User: What is the target?

Expert: It is a PCC domain-containing protein from Glycomycetaceae, and the sequence in question may be just one domain of it.

User: Here is the target sequence: MSLDRHRRNDMLALEIRDAELLTELAEQLKEKGIDRAALSVIGGVDSFTIITMSALSAEDRNEYAYDQPAELTGTGELVDGELHVHVSCGLEGGKARVGHLKEAHVRTWFAKVHVTPL

And here is the starting design, a 91-residue minibinder: MSYLEKLAYYAALVAALLADADDEDDEDDIEIFNNMMRALKRKILDGEAILANAGGDGRARARGERILQDAERMMRNFYRQMRRRRERRRQ

A model of the two together, with the target as the first chain:
Amino acid sequence: MSLDRHRRNDMLALEIRDAELLTELAEQLKEKGIDRAALSVIGGVDSFTIITMSALSAEDRNEYAYDQPAELTGTGELVDGELHVHVSCGLEGGKARVGHLKEAHVRTWFAKVHVTPL
Amino acid sequence: MSYLEKLAYYAALVAALLADADDEDDEDDIEIFNNMMRALKRKILDGEAILANAGGDGRARARGERILQDAERMMRNFYRQMRRRRERRRQ
């Protein structure tokens, strides 16, 4: 039985402002001594870059970068100090761009990350 | 070549791939291209500003260099990515 299964109120909330989301998130998690966690992200970003698999091969990756604001929602994990976050980014007109988050810049608003240490 | 000149070079290569594209199926490719060019230009300007303001700060200089090197890698990969999309459509 995992000790984490029996813990109560072990979730924490981190806030990211004026930063690149993944870089700042990694720094805050390191400062708290967290090296393994489940993550939930919500926020406003001014730009973002996502990675998708190529339609021709799952081993090939396509990158798409957007210099425009987005409503970001994501889920992910921290494993051995490495972040892995998948996002849906809502754009003007109600369009969505989804994928593996490479980077996102938070400037105008902020992001909240709910962290469940594992 | 400066990083903005490299961006212009890759923009011309992708624009040439899209020059035959005047139907509805190619509208997404044009939108993808425009978004990527805006984002890469911003990334380059940000990296160059970091270098310009770094002075003797070795960490700031390294950060700016990594951003610019990443932007160049992204330019090359984008050309390959768009070429593959174009070839798939033709077949």

Where does it sit?

Expert: All the structures and binding outcomes here are computed, and none has been measured. The site is mostly strands, with some adjoining loops. The binder's second helix lies along the target's Tyr64, Ala65, Tyr66, Asp67 and Gln68, with target Lys95 and Arg97 toward one end and Glu103 toward the other. Its third helix reaches target Leu56, Asn62, Glu63 and Lys102.

User: Call the best design so far the parent. What does the replacement A39Y, in the binder's second helix, do?

Expert: Predicted affinity rises, and this mutant becomes the parent. Alanine touches only the target's Ala65 and Tyr66. Tyrosine gives up Tyr66 but spreads across Ser47, Phe48, Thr49, Ala65, Asp67, Glu103 and His105, and hydrogen bonds to Glu103. Binder Asn35 and Arg38 also gain hydrogen bonds to the backbone of target Asp67. The ring probably fills space that alanine leaves empty.

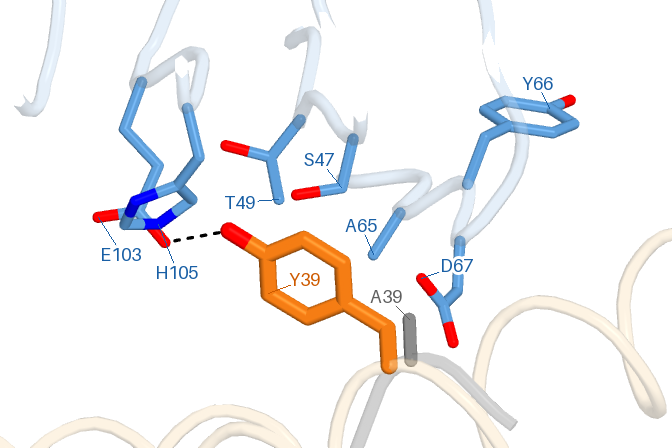
A39Y near target Ser47, Thr49, Ala65 and Glu103, with the old side chain gray, the new one orange and target residues blue. Here and below, any dashes link polar atoms that lie close in one sampled model; the description keeps to bonds found in a majority of the models.

User: What about I32E, earlier in that helix?

Expert: It lowers predicted affinity. Glutamate still rests against target Tyr64, as isoleucine does, but binder Asn35 and Arg38 lose their hydrogen bonds to the target. A charged group is probably a poorer partner for that ring than a hydrocarbon.

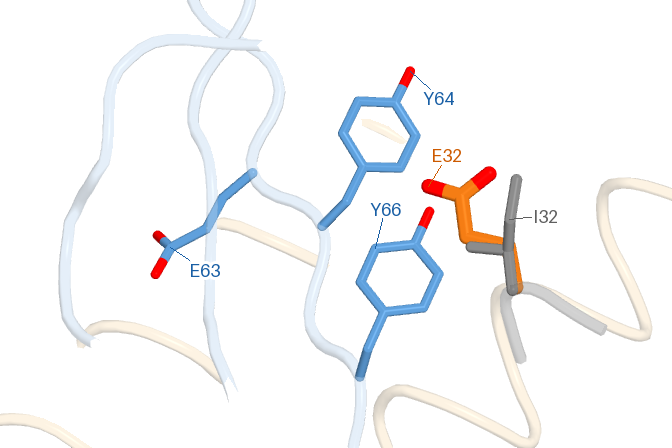
I32E beside target Glu63, Tyr64 and Tyr66.

User: How does Y39M compare with the parent?

Expert: Predicted affinity falls. Methionine keeps the target's Ser47, Phe48, Ala65 and Asp67 but loses Thr49, His105 and Glu103, hydrogen bond included. A flexible, nonpolar chain seems to do only part of tyrosine's job.

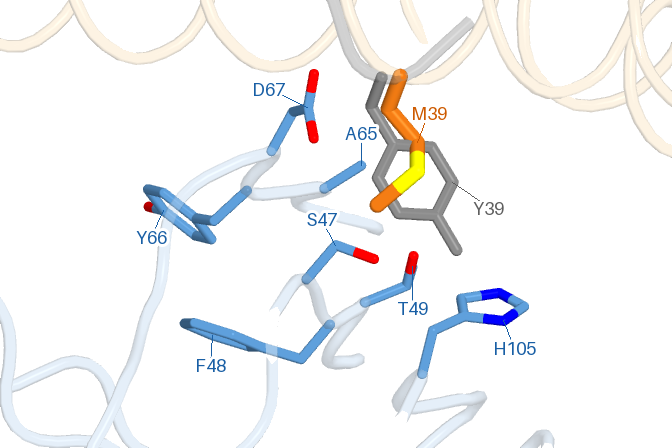
Y39M among target Ser47, Phe48, Ala65 and Asp67.

User: And D70E, in the third helix?

Expert: This mutant has lower predicted affinity. Both acids form a salt bridge with target Lys102, but glutamate sits near the like charge of Glu63, where aspartate sits near Glu103. Binder Tyr39 also loses contact with target Phe48, Asp67 and Glu103, so the extra length may disturb the nearby fit.

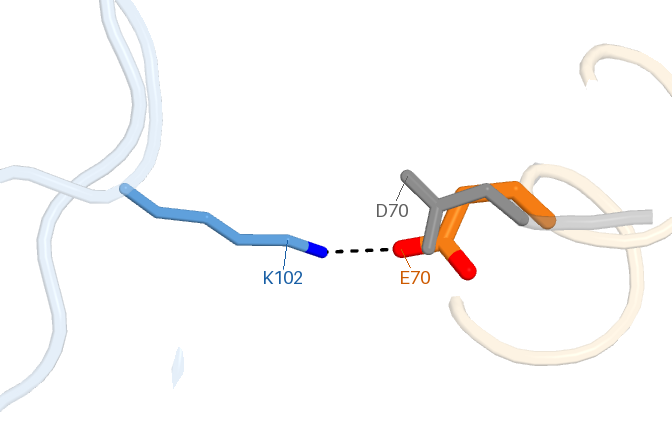
D70E with target Lys102.

User: What happens with E31Q, in the second helix?

Expert: Predicted affinity falls sharply. The parent's Glu31 forms salt bridges with the target's Lys95 and Arg97, whereas the mutant cannot be placed reliably on the target. Glutamine has nearly the same shape but no charge, which suggests the charge matters.

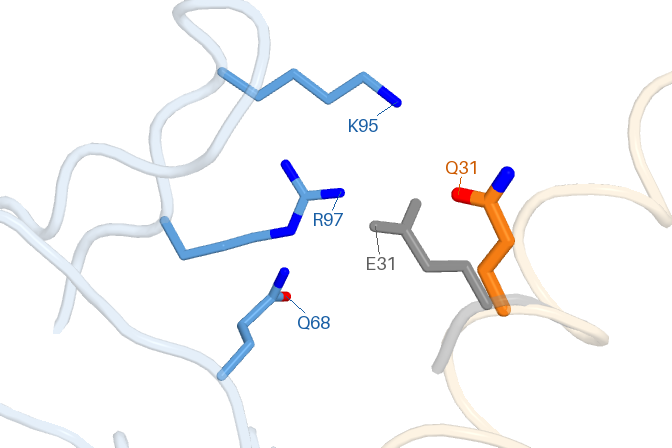
E31Q near target Gln68, Lys95 and Arg97.

User: How does Y39W fare?

Expert: There is a large fall in predicted affinity. Tryptophan holds on to target Ser47, Ala65 and Glu103, but loses tyrosine's hydrogen bond and its contacts with Phe48, Thr49, Asp67 and His105. The bigger ring touches less, perhaps because it cannot settle into the same space.

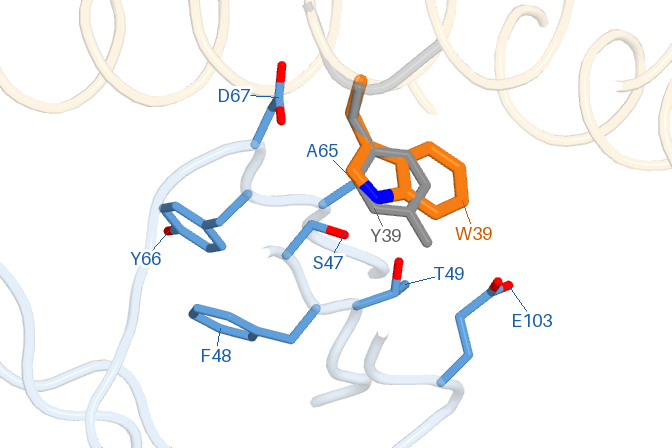
Y39W among target Ser47, Ala65 and Glu103.

User: What does N35T do, a turn away?

Expert: Predicted affinity drops steeply. Asparagine lies against target Tyr66 and hydrogen bonds to Gln68 and the Asp67 backbone, while threonine only grazes Ala65. Binder Arg38 loses its bond to that backbone too. Threonine is probably too short to stand in for the amide.

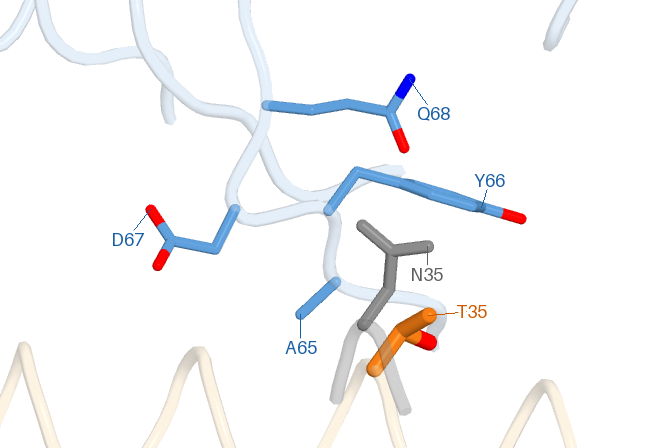
N35T beside target Ala65, Tyr66, Asp67 and Gln68.

User: And E31Y?

Expert: Predicted affinity goes down. Tyrosine leans on target Arg97 and hydrogen bonds to Gln68, but the salt bridges to Lys95 and Arg97 are gone. The new contacts may partly make up for the missing charge, which would explain a smaller fall than with glutamine.

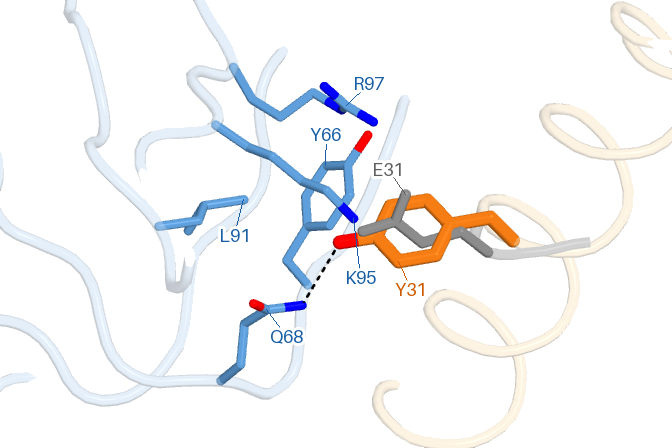
E31Y near target Gln68, Lys95 and Arg97.

User: What about M36E, in the middle of the same helix?

Expert: It cuts predicted affinity heavily. Methionine nestles against target Tyr64 and Ala65, and with glutamate no dependable complex emerges. The likely cost is burying a charge against uncharged side chains.

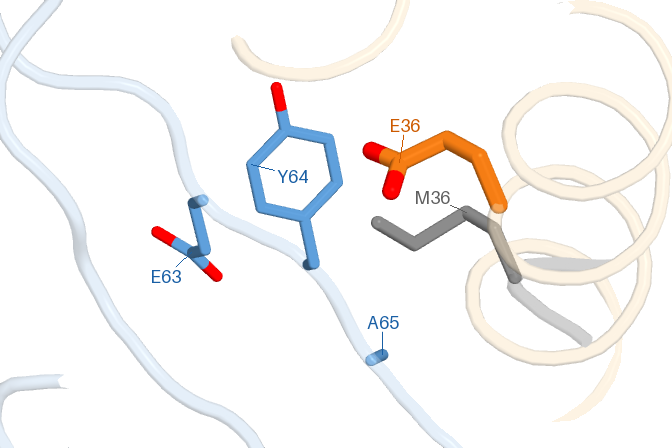
M36E beside target Glu63, Tyr64 and Ala65.

User: How does N35S turn out?

Expert: Predicted affinity falls, though less than with threonine. Serine hydrogen bonds to the backbone of target Ala65, but gives up asparagine's contacts with Tyr66, Asp67 and Gln68. Binder Arg38 also lets go of Asp67. The substitute bond may soften the cost of a short side chain.

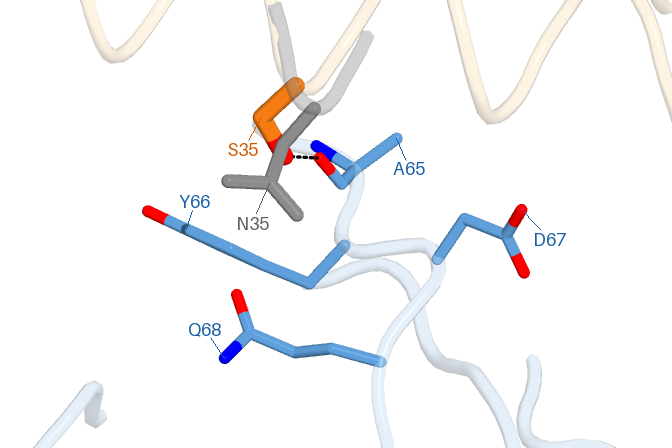
N35S with target Ala65, Tyr66, Asp67 and Gln68.

User: What is the result of D70L?

Expert: A steep fall in predicted affinity. Leucine cannot make aspartate's salt bridge with target Lys102, and the mutant has no trustworthy position on the target. Together with D70E, this suggests that both charge and short length count here.

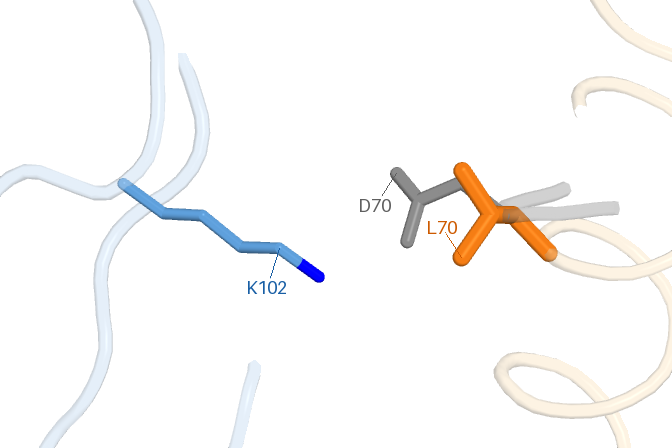
D70L with target Lys102.

User: And K43R, further along the second helix?

Expert: Predicted affinity falls a long way. Lysine forms a salt bridge with target Glu103, whereas arginine merely brushes Glu103 and His105. Binder Tyr39 also loses target Phe48 and Asp67. The charge is unchanged, so the bulkier tip may fit badly.

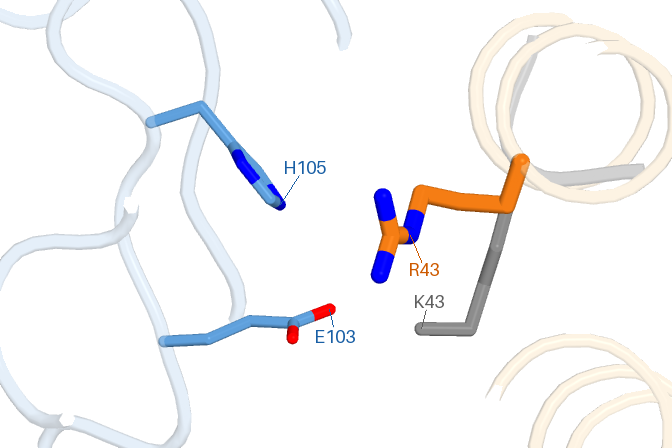
K43R near target Glu103 and His105.

User: What does Y39K do?

Expert: It sends predicted affinity sharply down. Tyrosine's broad footprint, from target Ser47 to His105, gives way to a complex too uncertain to interpret. Target Asp67 and Glu103 are close, but a positive charge apparently cannot replace the ring.

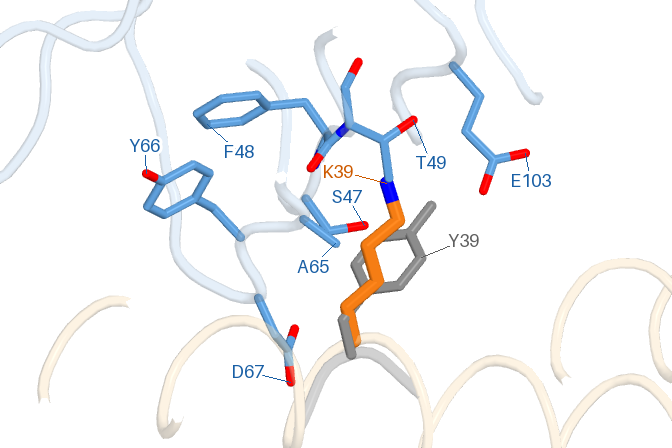
Y39K laid onto the parent's pose, with target Phe48, Ala65, Asp67 and Glu103.

User: How about D28F, early in the second helix?

Expert: Predicted affinity rises, making this mutant the parent, with both Tyr39 and Phe28. In the outgoing parent, aspartate forms a salt bridge with target Arg97; phenylalanine trades it for contact with Tyr64. Ring against ring is plausibly worth more, especially as binder Glu31 still pairs with Arg97.

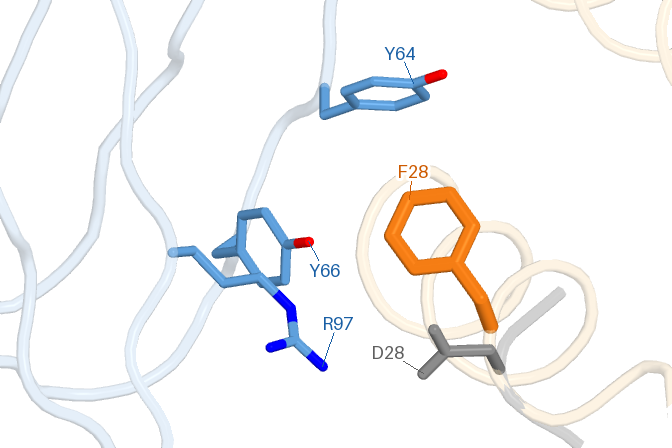
D28F near target Tyr64, Tyr66 and Arg97.

User: What does E31D do to this parent?

Expert: Predicted affinity falls. Aspartate keeps the salt bridge to target Arg97 but loses the one to Lys95. Glutamate's extra length seems necessary to reach both.

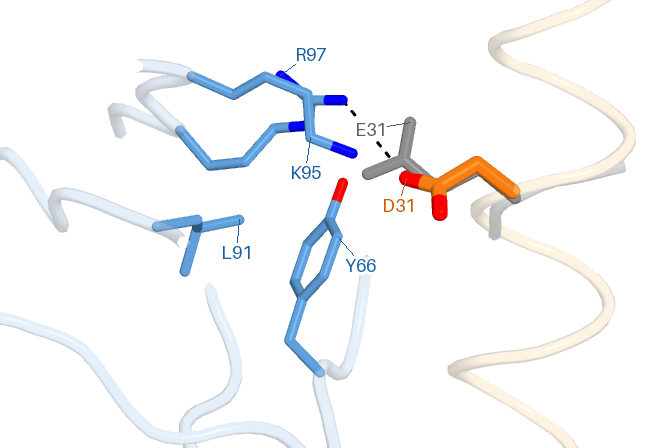
E31D near target Lys95 and Arg97.

User: And F28I?

Expert: The mutant's predicted affinity is far lower. Phenylalanine reaches target Tyr64, while isoleucine makes no lasting contact, and binder Arg38 loses its bond to the target's Asp67 backbone. Being hydrophobic is apparently not enough without the ring's reach.

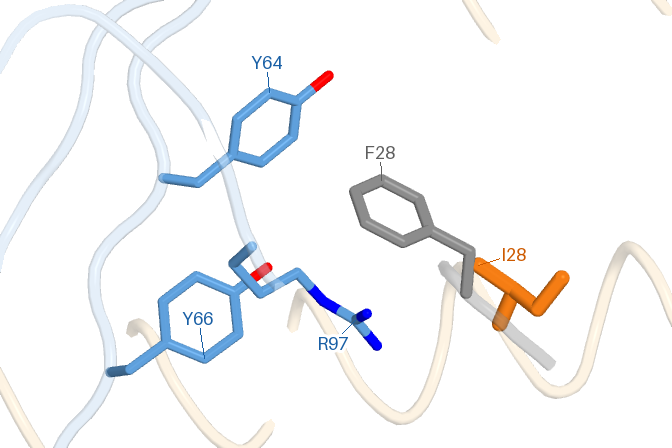
F28I near target Tyr64, Tyr66 and Arg97.

User: What happens with I32F?

Expert: Predicted affinity plunges. In this parent, isoleucine touches both Tyr64 and Tyr66 of the target, and phenylalanine keeps only Tyr64. Binder Met36 also loses Tyr64, so the added ring may crowd its neighbors.

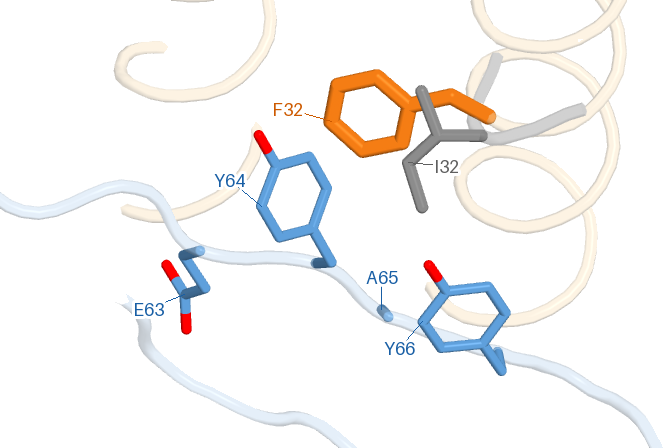
I32F beside target Tyr64, Ala65 and Tyr66.

User: What about Y39K again, now alongside Phe28?

Expert: Once more, predicted affinity falls sharply. This parent's tyrosine covers the same area and hydrogen bonds to target Thr49 and Glu103, but the lysine mutant yields no reliable arrangement. Phe28 does not appear to compensate.

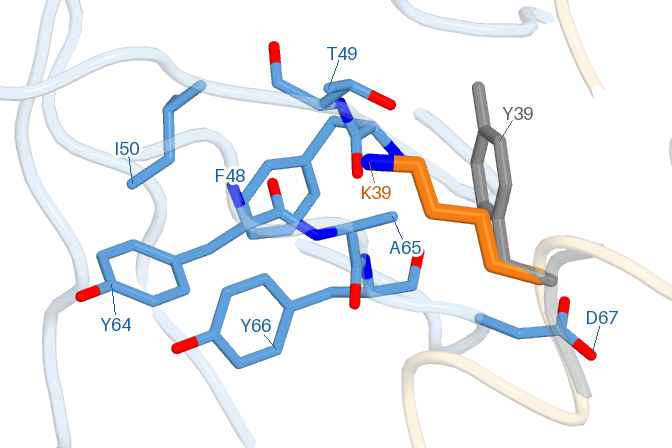
Y39K laid onto the parent's pose, with target Phe48, Thr49, Ala65 and Asp67.

User: How does F28V do?

Expert: Predicted affinity declines. Valine loses phenylalanine's contact with target Tyr64 and finds no stable alternative. Binder Arg38 and Tyr39 lose their hydrogen bonds to the target's Asp67 backbone and Thr49, respectively. Short reach is again the likely cause, though the contacts do not explain why valine costs less than isoleucine.

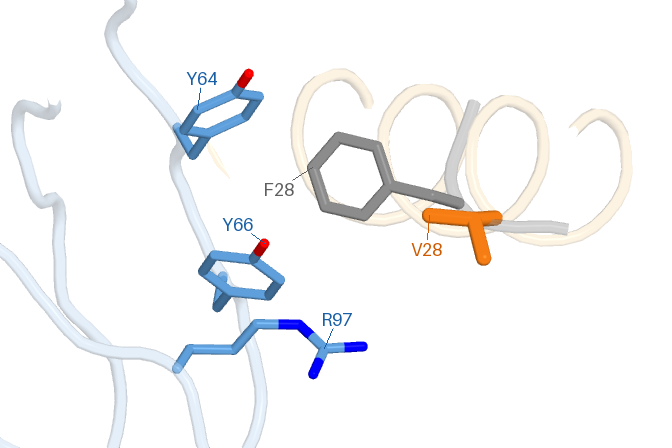
F28V near target Tyr64, Tyr66 and Arg97.

User: Which design is best overall?

Expert: The one carrying A39Y and D28F. Its predicted affinity is far above that of the start, and its interface is modelled with confidence.

Its sequence is: MSYLEKLAYYAALVAALLADADDEDDEFDIEIFNNMMRYLKRKILDGEAILANAGGDGRARARGERILQDAERMMRNFYRQMRRRRERRRQ

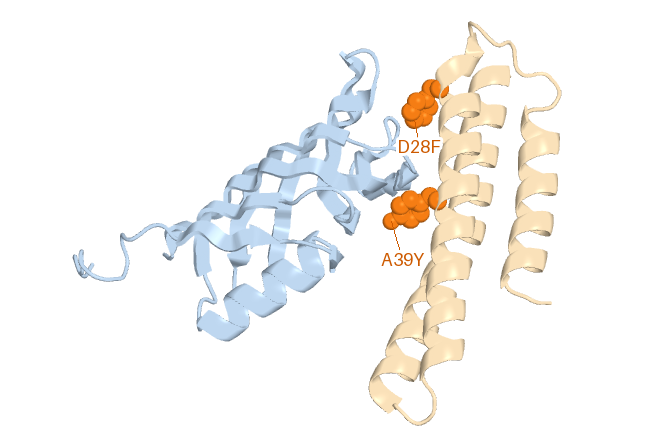
The final complex, with the target pale blue, the binder pale orange and the side chains changed by A39Y and D28F as orange spheres.

User: So what does this target want from a binder?

Expert: The predictions favor a helix that covers the target's Tyr64, Ala65 and Tyr66 with well-fitted nonpolar side chains: an aromatic ring at binder position 28, isoleucine at 32 and methionine at 36. At 39 they favor tyrosine, whose ring spans the surface around target Ser47, Phe48 and Ala65 while its hydroxyl can bond to Thr49 and Glu103.

Around that core, they favor polar groups of a particular length. Binder Glu31 pairs with target Lys95 and Arg97, Asn35 with Gln68 and the Asp67 backbone, Lys43 with Glu103, and Asp70 with Lys102.

They disfavor acids at 32 and 36, uncharged residues at 31 and 70, shorter side chains at 28 and 35, lysine or methionine at 39, and bulkier rings at 32 and 39. Even replacements that keep the charge, at 31, 43 and 70, lower predicted affinity, so reach and shape need to match as well.